The target was a DUF7041 domain-containing protein from Hymenolepis diminuta.

Target sequence: MSNESELAVNAVVAPITYPILDPRNPYVWFRQVEKIWRLRVISKQKTMFQHVLSALSIVVAAQVIDIVDKAPEDKFYDTLKRAVISRLFDS

Starting nanobody, numbered sequentially along the chain: QVQLQESGGGLVQPGGSLRLSCAASGSDTSFDLGGWYRQAPGKQREPVAISILEGLTLYAEPVKGRFTISRDNAQNKVYLQMNSLKPEDTAVYYCWLLQLSGGTRSWGQGTQVTVSS

A model of the two together, with the target as the first chain:
């Protein structure tokens, strides 16, 4: 027995198409993604966190996961956003 | 408290296949993210594959097209199917699981994969 909401997300369609992340301008990307989430009424930190990870290389994603692993649960997205911008900006 | 057990490692010839398994046991074994790292002798640990959601995965460039990460949420397991193995894939492979809600990251003890004739 699987959860119908989990199956619908995985089996059919990602209902959201995100813009391509340009590492030279991550602020624009976050602004665009945050607008999509606002229009779609997406506010869960976990969902936002998972969607951002999917846009990263595995090396950056692994580093971000290590940082967020230490963060307060209610600040997962804010911590992730800062970490992604810092790493992409400084590279 | 979650404990992770890797299995499926061993010695295989170049071009062969192995399937690694990572099983969670203990209280509250559900997870949101899971993945695999590897560490070859004298090298830094590196990420191999990450399962972000079912069907949403990231792979390291050297393993793309050869390795497949998958998950069984009902049994709280994560798998790594390794095909077309090469000597440079020789390493200890570690699984990890992360539960985002109030959770911590759990690590396995590692399983040796050796690709040699």
């Amino acid at each position: 027995m699987s959860n119908e909401s989990e199956l619908a997300v995985n089996a059919v369609v990602a209902p959201i198409t995100y813009p391509i992340l340009d590492p030279r301008n991550p602020y624009v990307w976050f602004r665009q993604v945050e607008k999509i989430w606002r229009l779609r009424v997406i506010s869960k930190q976990k969902t936002m966190f998972q969607h951002v990870l999917s846009a990263l290389s595995i090396v950056v994603a692994a580093q971000v996961i290590d940082i967020v692993d230490k963060a307060p649960e209610d600040k997962f997205y804010d911590t992730l956003k800062r970490a992604v911008i810092s790493r992409l900006f400084d590279s | 408290q979650v404990q992770l057990q890797e299995s499926g490692g061993g010695l295989v010839q170049p071009g062969g296949s192995l399937r690694l398994s990572c099983a969670a046991s203990g209280s509250d074994t559900s997870f949101d993210l899971g993945g695999w790292y590897r560490q070859a002798p004298g090298k830094q640990r590196e990420p191999v594959a990450i399962s972000i959601l079912e069907g949403l995965t990231l792979y390291a460039e050297p393993v793309k097209g050869r390795f497949t990460i998958s998950r069984d949420n009902a049994q709280n397991k994560v798998y790594l199917q390794m095909n077309s193995l090469k000597p440079e894939d020789t390493a200890v492979y570690y699984c990890w699981l992360l539960q985002l809600s109030g959770g911590t990251r759990s690590w396995g003890q590692g399983t040796q994969v050796t690709v040699s004739s």

All structures here were computed, and every verdict on binding comes from prediction rather than measurement.

The L53→V mutant's affinity was estimated to be close to that of the starting nanobody. In CDR2, leucine had rested against Q50 on a target helix, and the shorter valine only grazed it, suggesting that this contact contributed little. The starting sequence remained the working design.

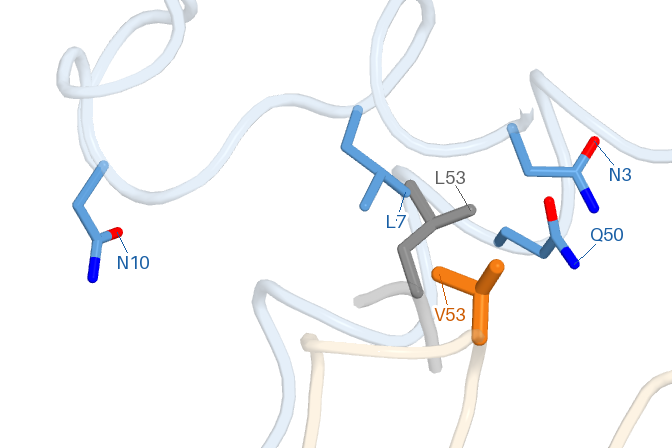
L53→V near target Q50, with the old side chain gray, the new one orange and target residues blue. Dashes in these pictures mark polar contacts in a single prediction; the text counts only contacts that most of the models share.

In silico, I50→N lowered affinity. This CDR2 isoleucine had lain against target I58, A62 and I65, and the mutant could not be placed on the target with confidence. A polar amide probably suited that hydrophobic patch poorly, and I50 was kept.

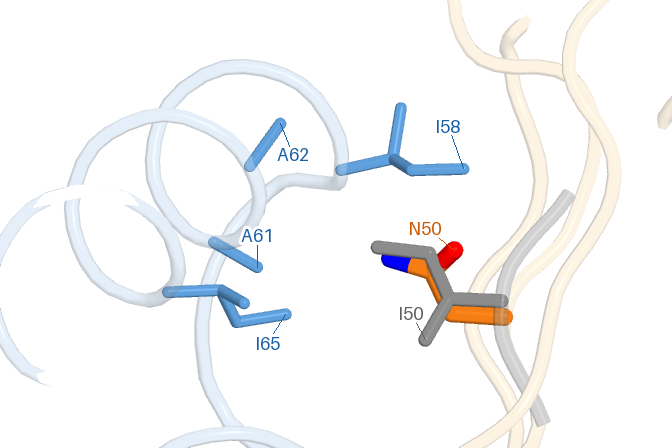
I50→N with target I58, A61, A62 and I65.

D32→E/L100→W gave predicted parity with the working design. In CDR1, glutamate preserved the salt bridge to target K46. In CDR3, tryptophan kept leucine's contacts with target K46, F49 and F76 and also reached Q50 and E73, while binder I52 lost its backbone hydrogen bond to target Q50. The broader contact brought no net benefit, and neither mutation was retained.

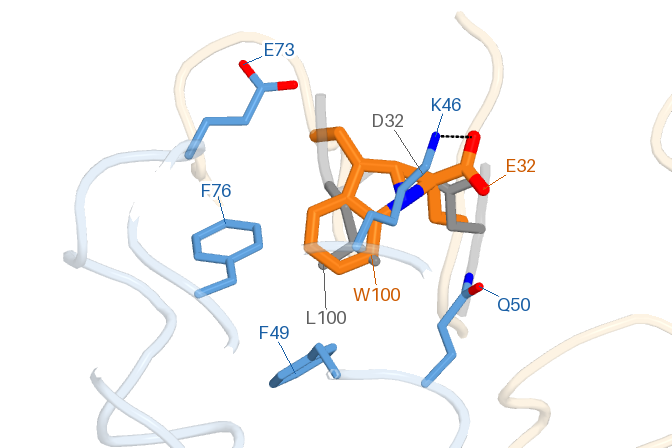
D32→E/L100→W with target K46, F49, Q50, E73 and F76.

With D32→P, the nanobody was predicted to bind far more loosely, and no reliable pose emerged. Proline could not replace aspartate's salt bridge to target K46, and its ring may also have distorted CDR1. D32 stayed.

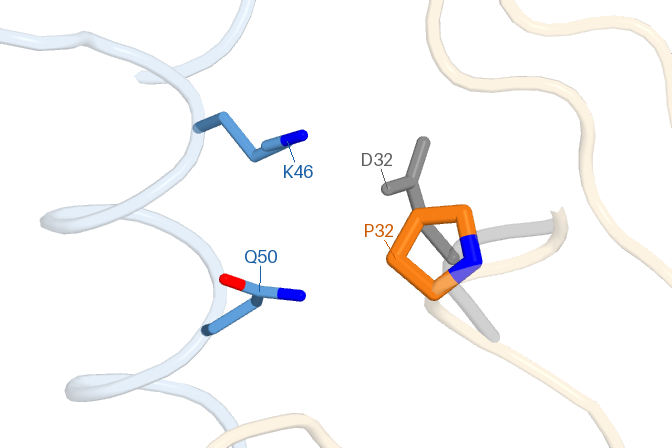
D32→P laid onto the earlier design's pose, with target K46 and Q50.

L100→M/G103→R yielded a binder expected to grip the target more firmly. The flexible methionine held leucine's contacts with target K46, F49 and F76 and added Q50 and V68, although binder L33 slipped off F49. Where glycine had made no lasting contact, arginine hydrogen-bonded to the backbone of A71 in a target loop. Either CDR3 change could have been responsible, and both entered the working design.

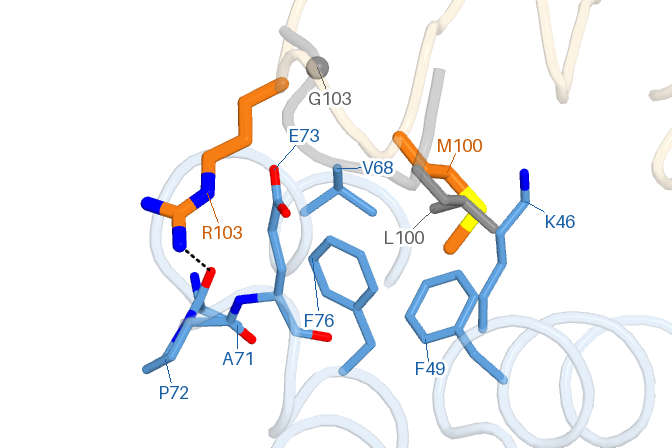
L100→M/G103→R with target K46, F49, V68, A71, E73 and F76.

The I50→A/L53→S mutant's estimated affinity was about that of the working design. Alanine gave up most of isoleucine's contact with the hydrophobic patch, only brushing target I58, and serine scarcely reached target Q50. Binder L98 gained contact with target I65, perhaps compensating. Beside the asparagine result, this suggested that position 50 tolerated lost bulk better than added polarity. Neither mutation was kept.

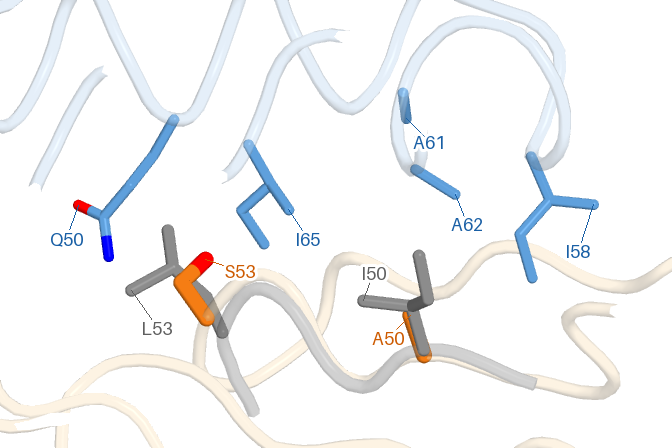
I50→A/L53→S with target Q50, I58, A62 and I65.

L98→F raised the computed affinity. This CDR3 position traded leucine's contact with target V68 for one with target F49, plausibly a favorable pairing of aromatic rings. Its neighbors adjusted: binder L33 returned to F49, M100 moved from target F49 and Q50 toward Q45, and R103 settled against target E73. F98 joined the working design.

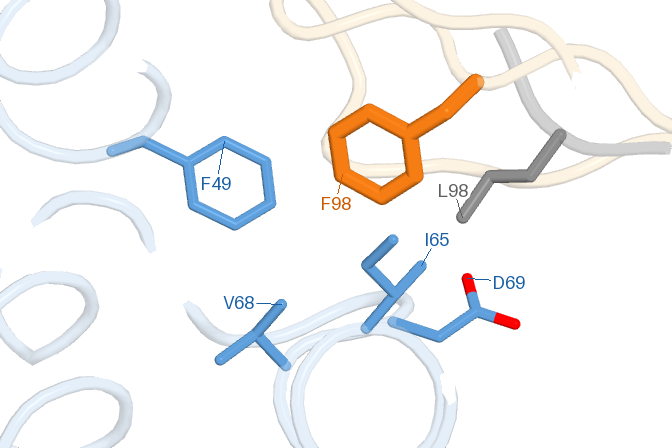
L98→F with target F49, I65, V68 and D69.

For R105→K, the prediction was unchanged affinity. Lysine reproduced what the CDR3 arginine had done, lying against target I65, forming a salt bridge with D66 and keeping the backbone hydrogen bond to D69. Either long, positive side chain apparently served beside these acidic residues. R105 was retained.

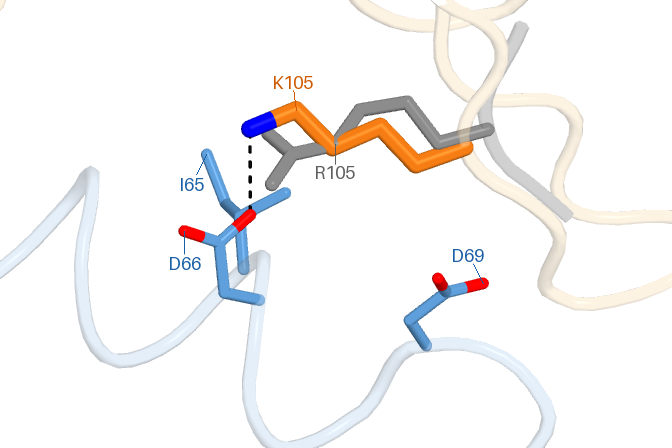
R105→K with target I65, D66 and D69.

With L56→F/R105→W, binding was modelled as looser. Phenylalanine in CDR2 touched target S54 much as leucine had. Tryptophan hydrogen-bonded to target D69 but lost the D66 salt bridge and the I65 contact, while binder L33 and F98 both left target F49. The missing charge was a plausible cause, though the two mutations were not separated. Both were dropped.

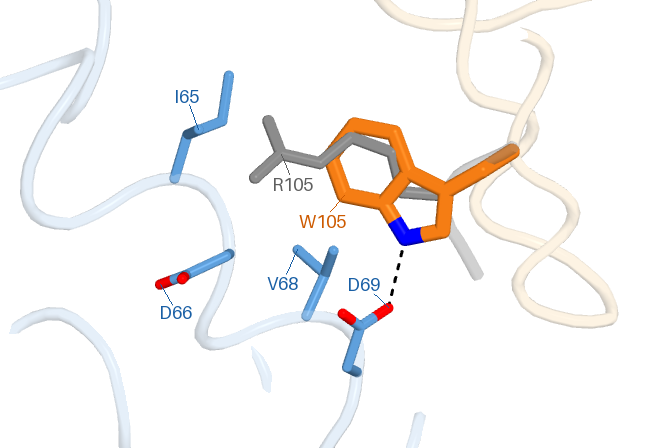
R105→W with target I65, D66, V68 and D69.

L53→W/L56→N produced a nanobody with a firmer predicted grip. Tryptophan spanned target Q50 and H51, where leucine had reached only Q50, while asparagine largely withdrew from target S54. In CDR3, new hydrogen bonds linked R103 to target Q45 and T104 to target D69. The broad ring offered a likely explanation, but this mutant alone could not assign credit. Both mutations were carried forward.

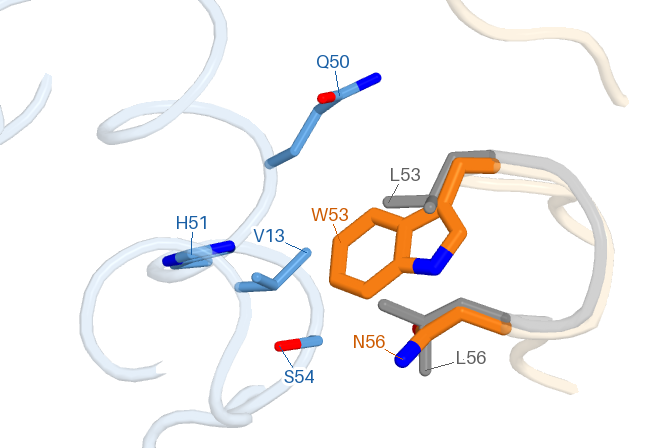
L53→W/L56→N with target Q50, H51 and S54.

The affinity of L58→K/F98→L was estimated to fall below that of the working design. In CDR2, lysine kept leucine's contact with target I58 and added hydrogen bonds to the backbone of target S54 and L56. Leucine at 98 only skimmed target F49, and binder R103 exchanged its bond to Q45 for bonds to target A71 and E73. Undoing the earlier phenylalanine gain probably cost something, and the lysine may have too. Neither was adopted.

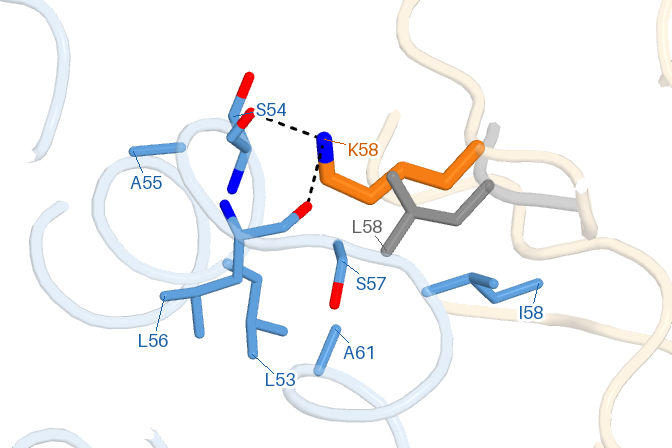
L58→K with target S54, L56 and I58.

In silico, W53→Y left affinity essentially unaltered. Tyrosine covered target Q50 and H51 just as tryptophan had, suggesting that a flat aromatic face mattered more than the particular ring. The working design kept W53.

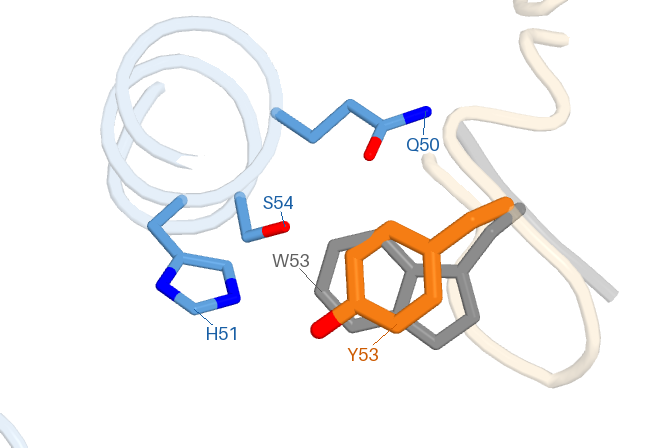
W53→Y with target Q50, H51 and S54.

D32→W/W53→N brought a large predicted loss of affinity. Tryptophan at 32 lay against target K46, F49 and F76 but could not form the salt bridge, and it seemed to displace binder M100, which lost K46 and F76. Asparagine at 53 left target H51 and hardly met Q50. With both sites disturbed, neither mutation could be blamed alone, and both were discarded.

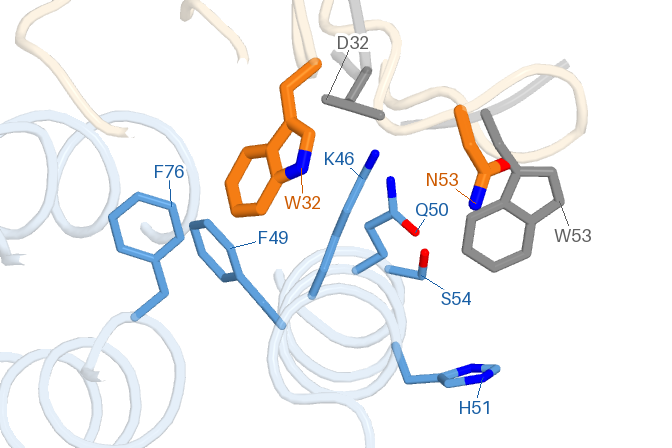
D32→W/W53→N with target K46, F49, Q50, H51 and F76.

W53→T was predicted to bind more loosely than the working design. Threonine still touched target Q50 but fell short of H51, and the hydrogen bond from binder T104 to target D69 disappeared. This single mutation supported a real contribution from the ring: smaller residues at 53 had seemed interchangeable, but only aromatic ones reached H51. W53 stayed.

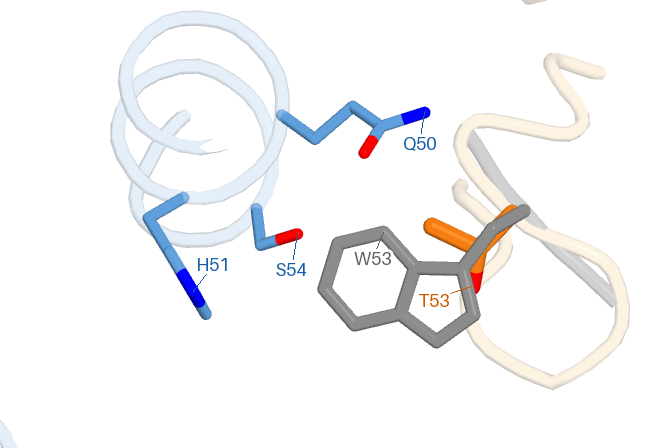
W53→T with target Q50, H51 and S54.

L33→Y/N56→D yielded a binder expected to hold the target far less firmly, with no trustworthy pose. The CDR1 leucine had nestled among target F49, L53 and I65, whereas N56 had only grazed target S54. A larger, hydroxyl-bearing ring in that hydrophobic site seemed the likelier problem, although the added negative charge could not be excluded. Neither mutation was kept.

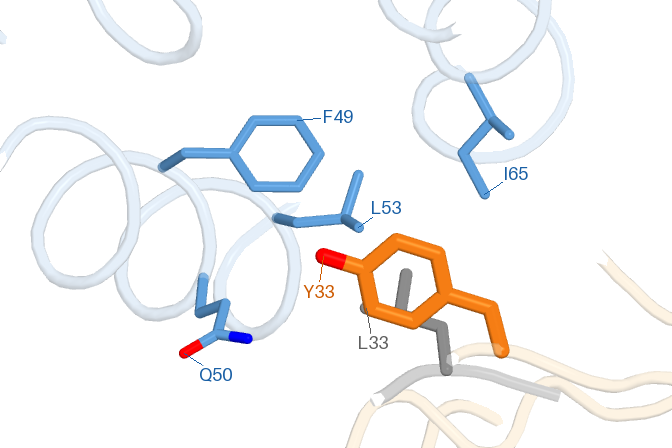
L33→Y with target F49, Q50, L53 and I65.

The L33→R/I52→L mutant's estimated affinity was far below that of the working design. Arginine formed a salt bridge with target D69 and still touched I65, but abandoned target F49 and L53. In CDR2, leucine at 52 kept only target L53, losing isoleucine's contacts with Q50 and S54 and the backbone hydrogen bond to Q50. The bridge from binder D32 to target K46 also broke. The new ion pair apparently could not offset these losses, so L33 and I52 remained.

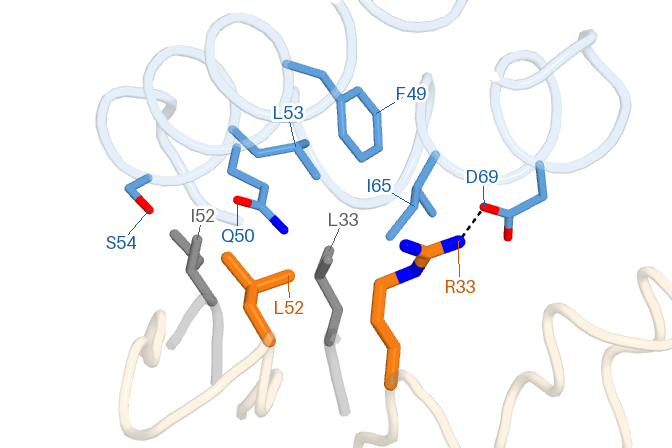
L33→R/I52→L with target F49, Q50, L53, S54, I65 and D69.

L58→V sharply lowered the computed affinity. Valine still met target I58, so the local contacts did not explain the size of the drop. Over in CDR3, R103 lost its backbone pairing with target K70, and T104 and R105 lost their hydrogen bonds to target D69. The shorter side chain may have shifted how the whole nanobody sat, and it was not adopted.

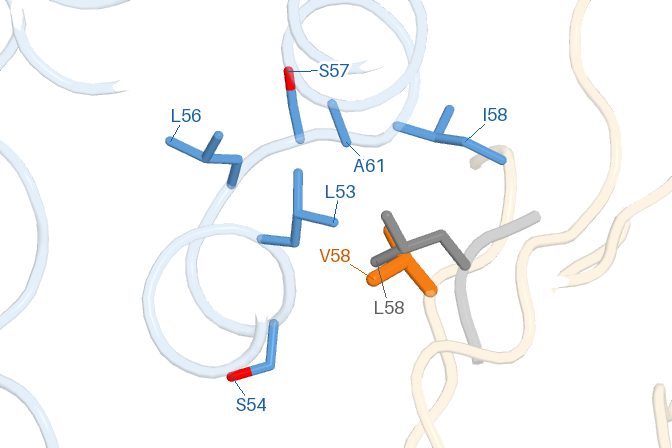
L58→V with target L53, S54, L56 and I58.

L58→Y led to a large loss in predicted affinity. Tyrosine kept the contact with target I58 and hydrogen-bonded to the backbone of target S54, but binder I52 came off S54 and T104 lost its bond to target D69. Since both smaller and larger replacements fared badly, leucine's particular shape probably mattered here. L58 was retained.

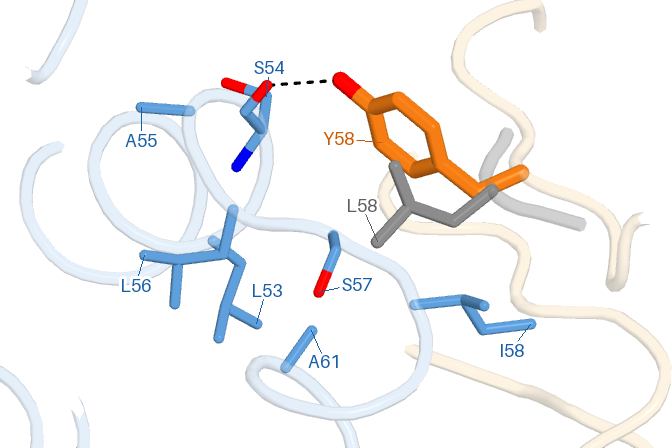
L58→Y with target S54, L56 and I58.

With Y59→H, the nanobody was modelled to bind about as tightly as the working design. Both residues sat at the CDR2 edge of the interface, in only glancing contact with target I58. Binder T104 swapped its hydrogen bond to target D69 for contact with K70, suggesting that this bond alone was not decisive. Y59 was left in place.

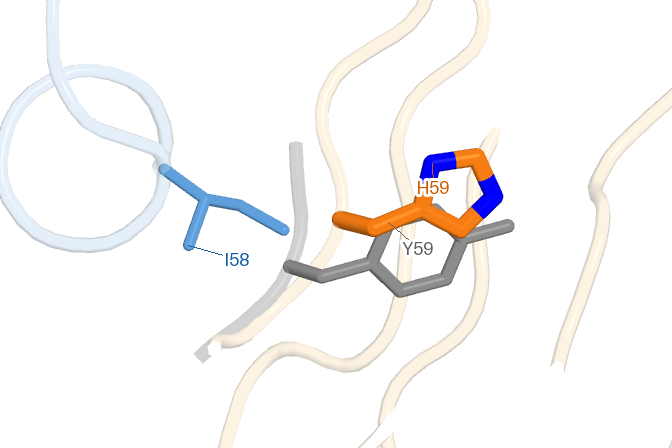
Y59→H with target I58.

The best design overall carried L53→W/L56→N/L98→F/L100→M/G103→R. It had a confidently modelled interface and was predicted to bind far better than the starting nanobody.

Final sequence: QVQLQESGGGLVQPGGSLRLSCAASGSDTSFDLGGWYRQAPGKQREPVAISIWEGNTLYAEPVKGRFTISRDNAQNKVYLQMNSLKPEDTAVYYCWLFQMSGRTRSWGQGTQVTVSS

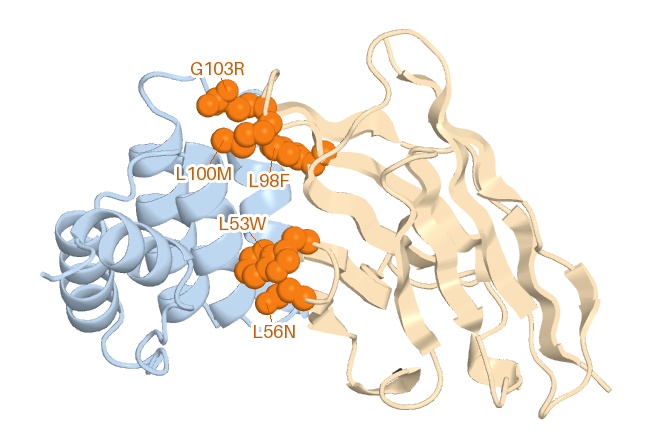
The final complex, with the target pale blue, the binder pale orange and side chains that differ from the start as orange spheres.

The predictions favored hydrophobic cover for the target's helical face: binder L33 against F49, L53 and I65, F98 against F49, and leucine specifically at binder 58 against I58. Binder I50, framework P47 and W96 completed that cover, with position 50 tolerating alanine in one double mutant. Binder I52 lay along target Q50, L53 and S54, and tryptophan or tyrosine at binder 53 extended the interface to target H51.

Around this core, the models favored an acidic residue at binder 32 for target K46, and arginine or lysine at 105 for target D66. Binder M100 and R103 were favored as a pair, together engaging target Q45, K46, F76 and the loop around K70 and E73. Binder 59 appeared permissive.

The changes to avoid, by these predictions, were asparagine at binder 50, a small residue in place of the ring at 53, and any tested replacement of L58. Removing the charge at 32 or 105, or putting tyrosine or arginine at 33, also looked unfavorable, though mostly on evidence from double mutants. Extra hydrogen bonds or salt bridges did not rescue mutants that disturbed the hydrophobic fit.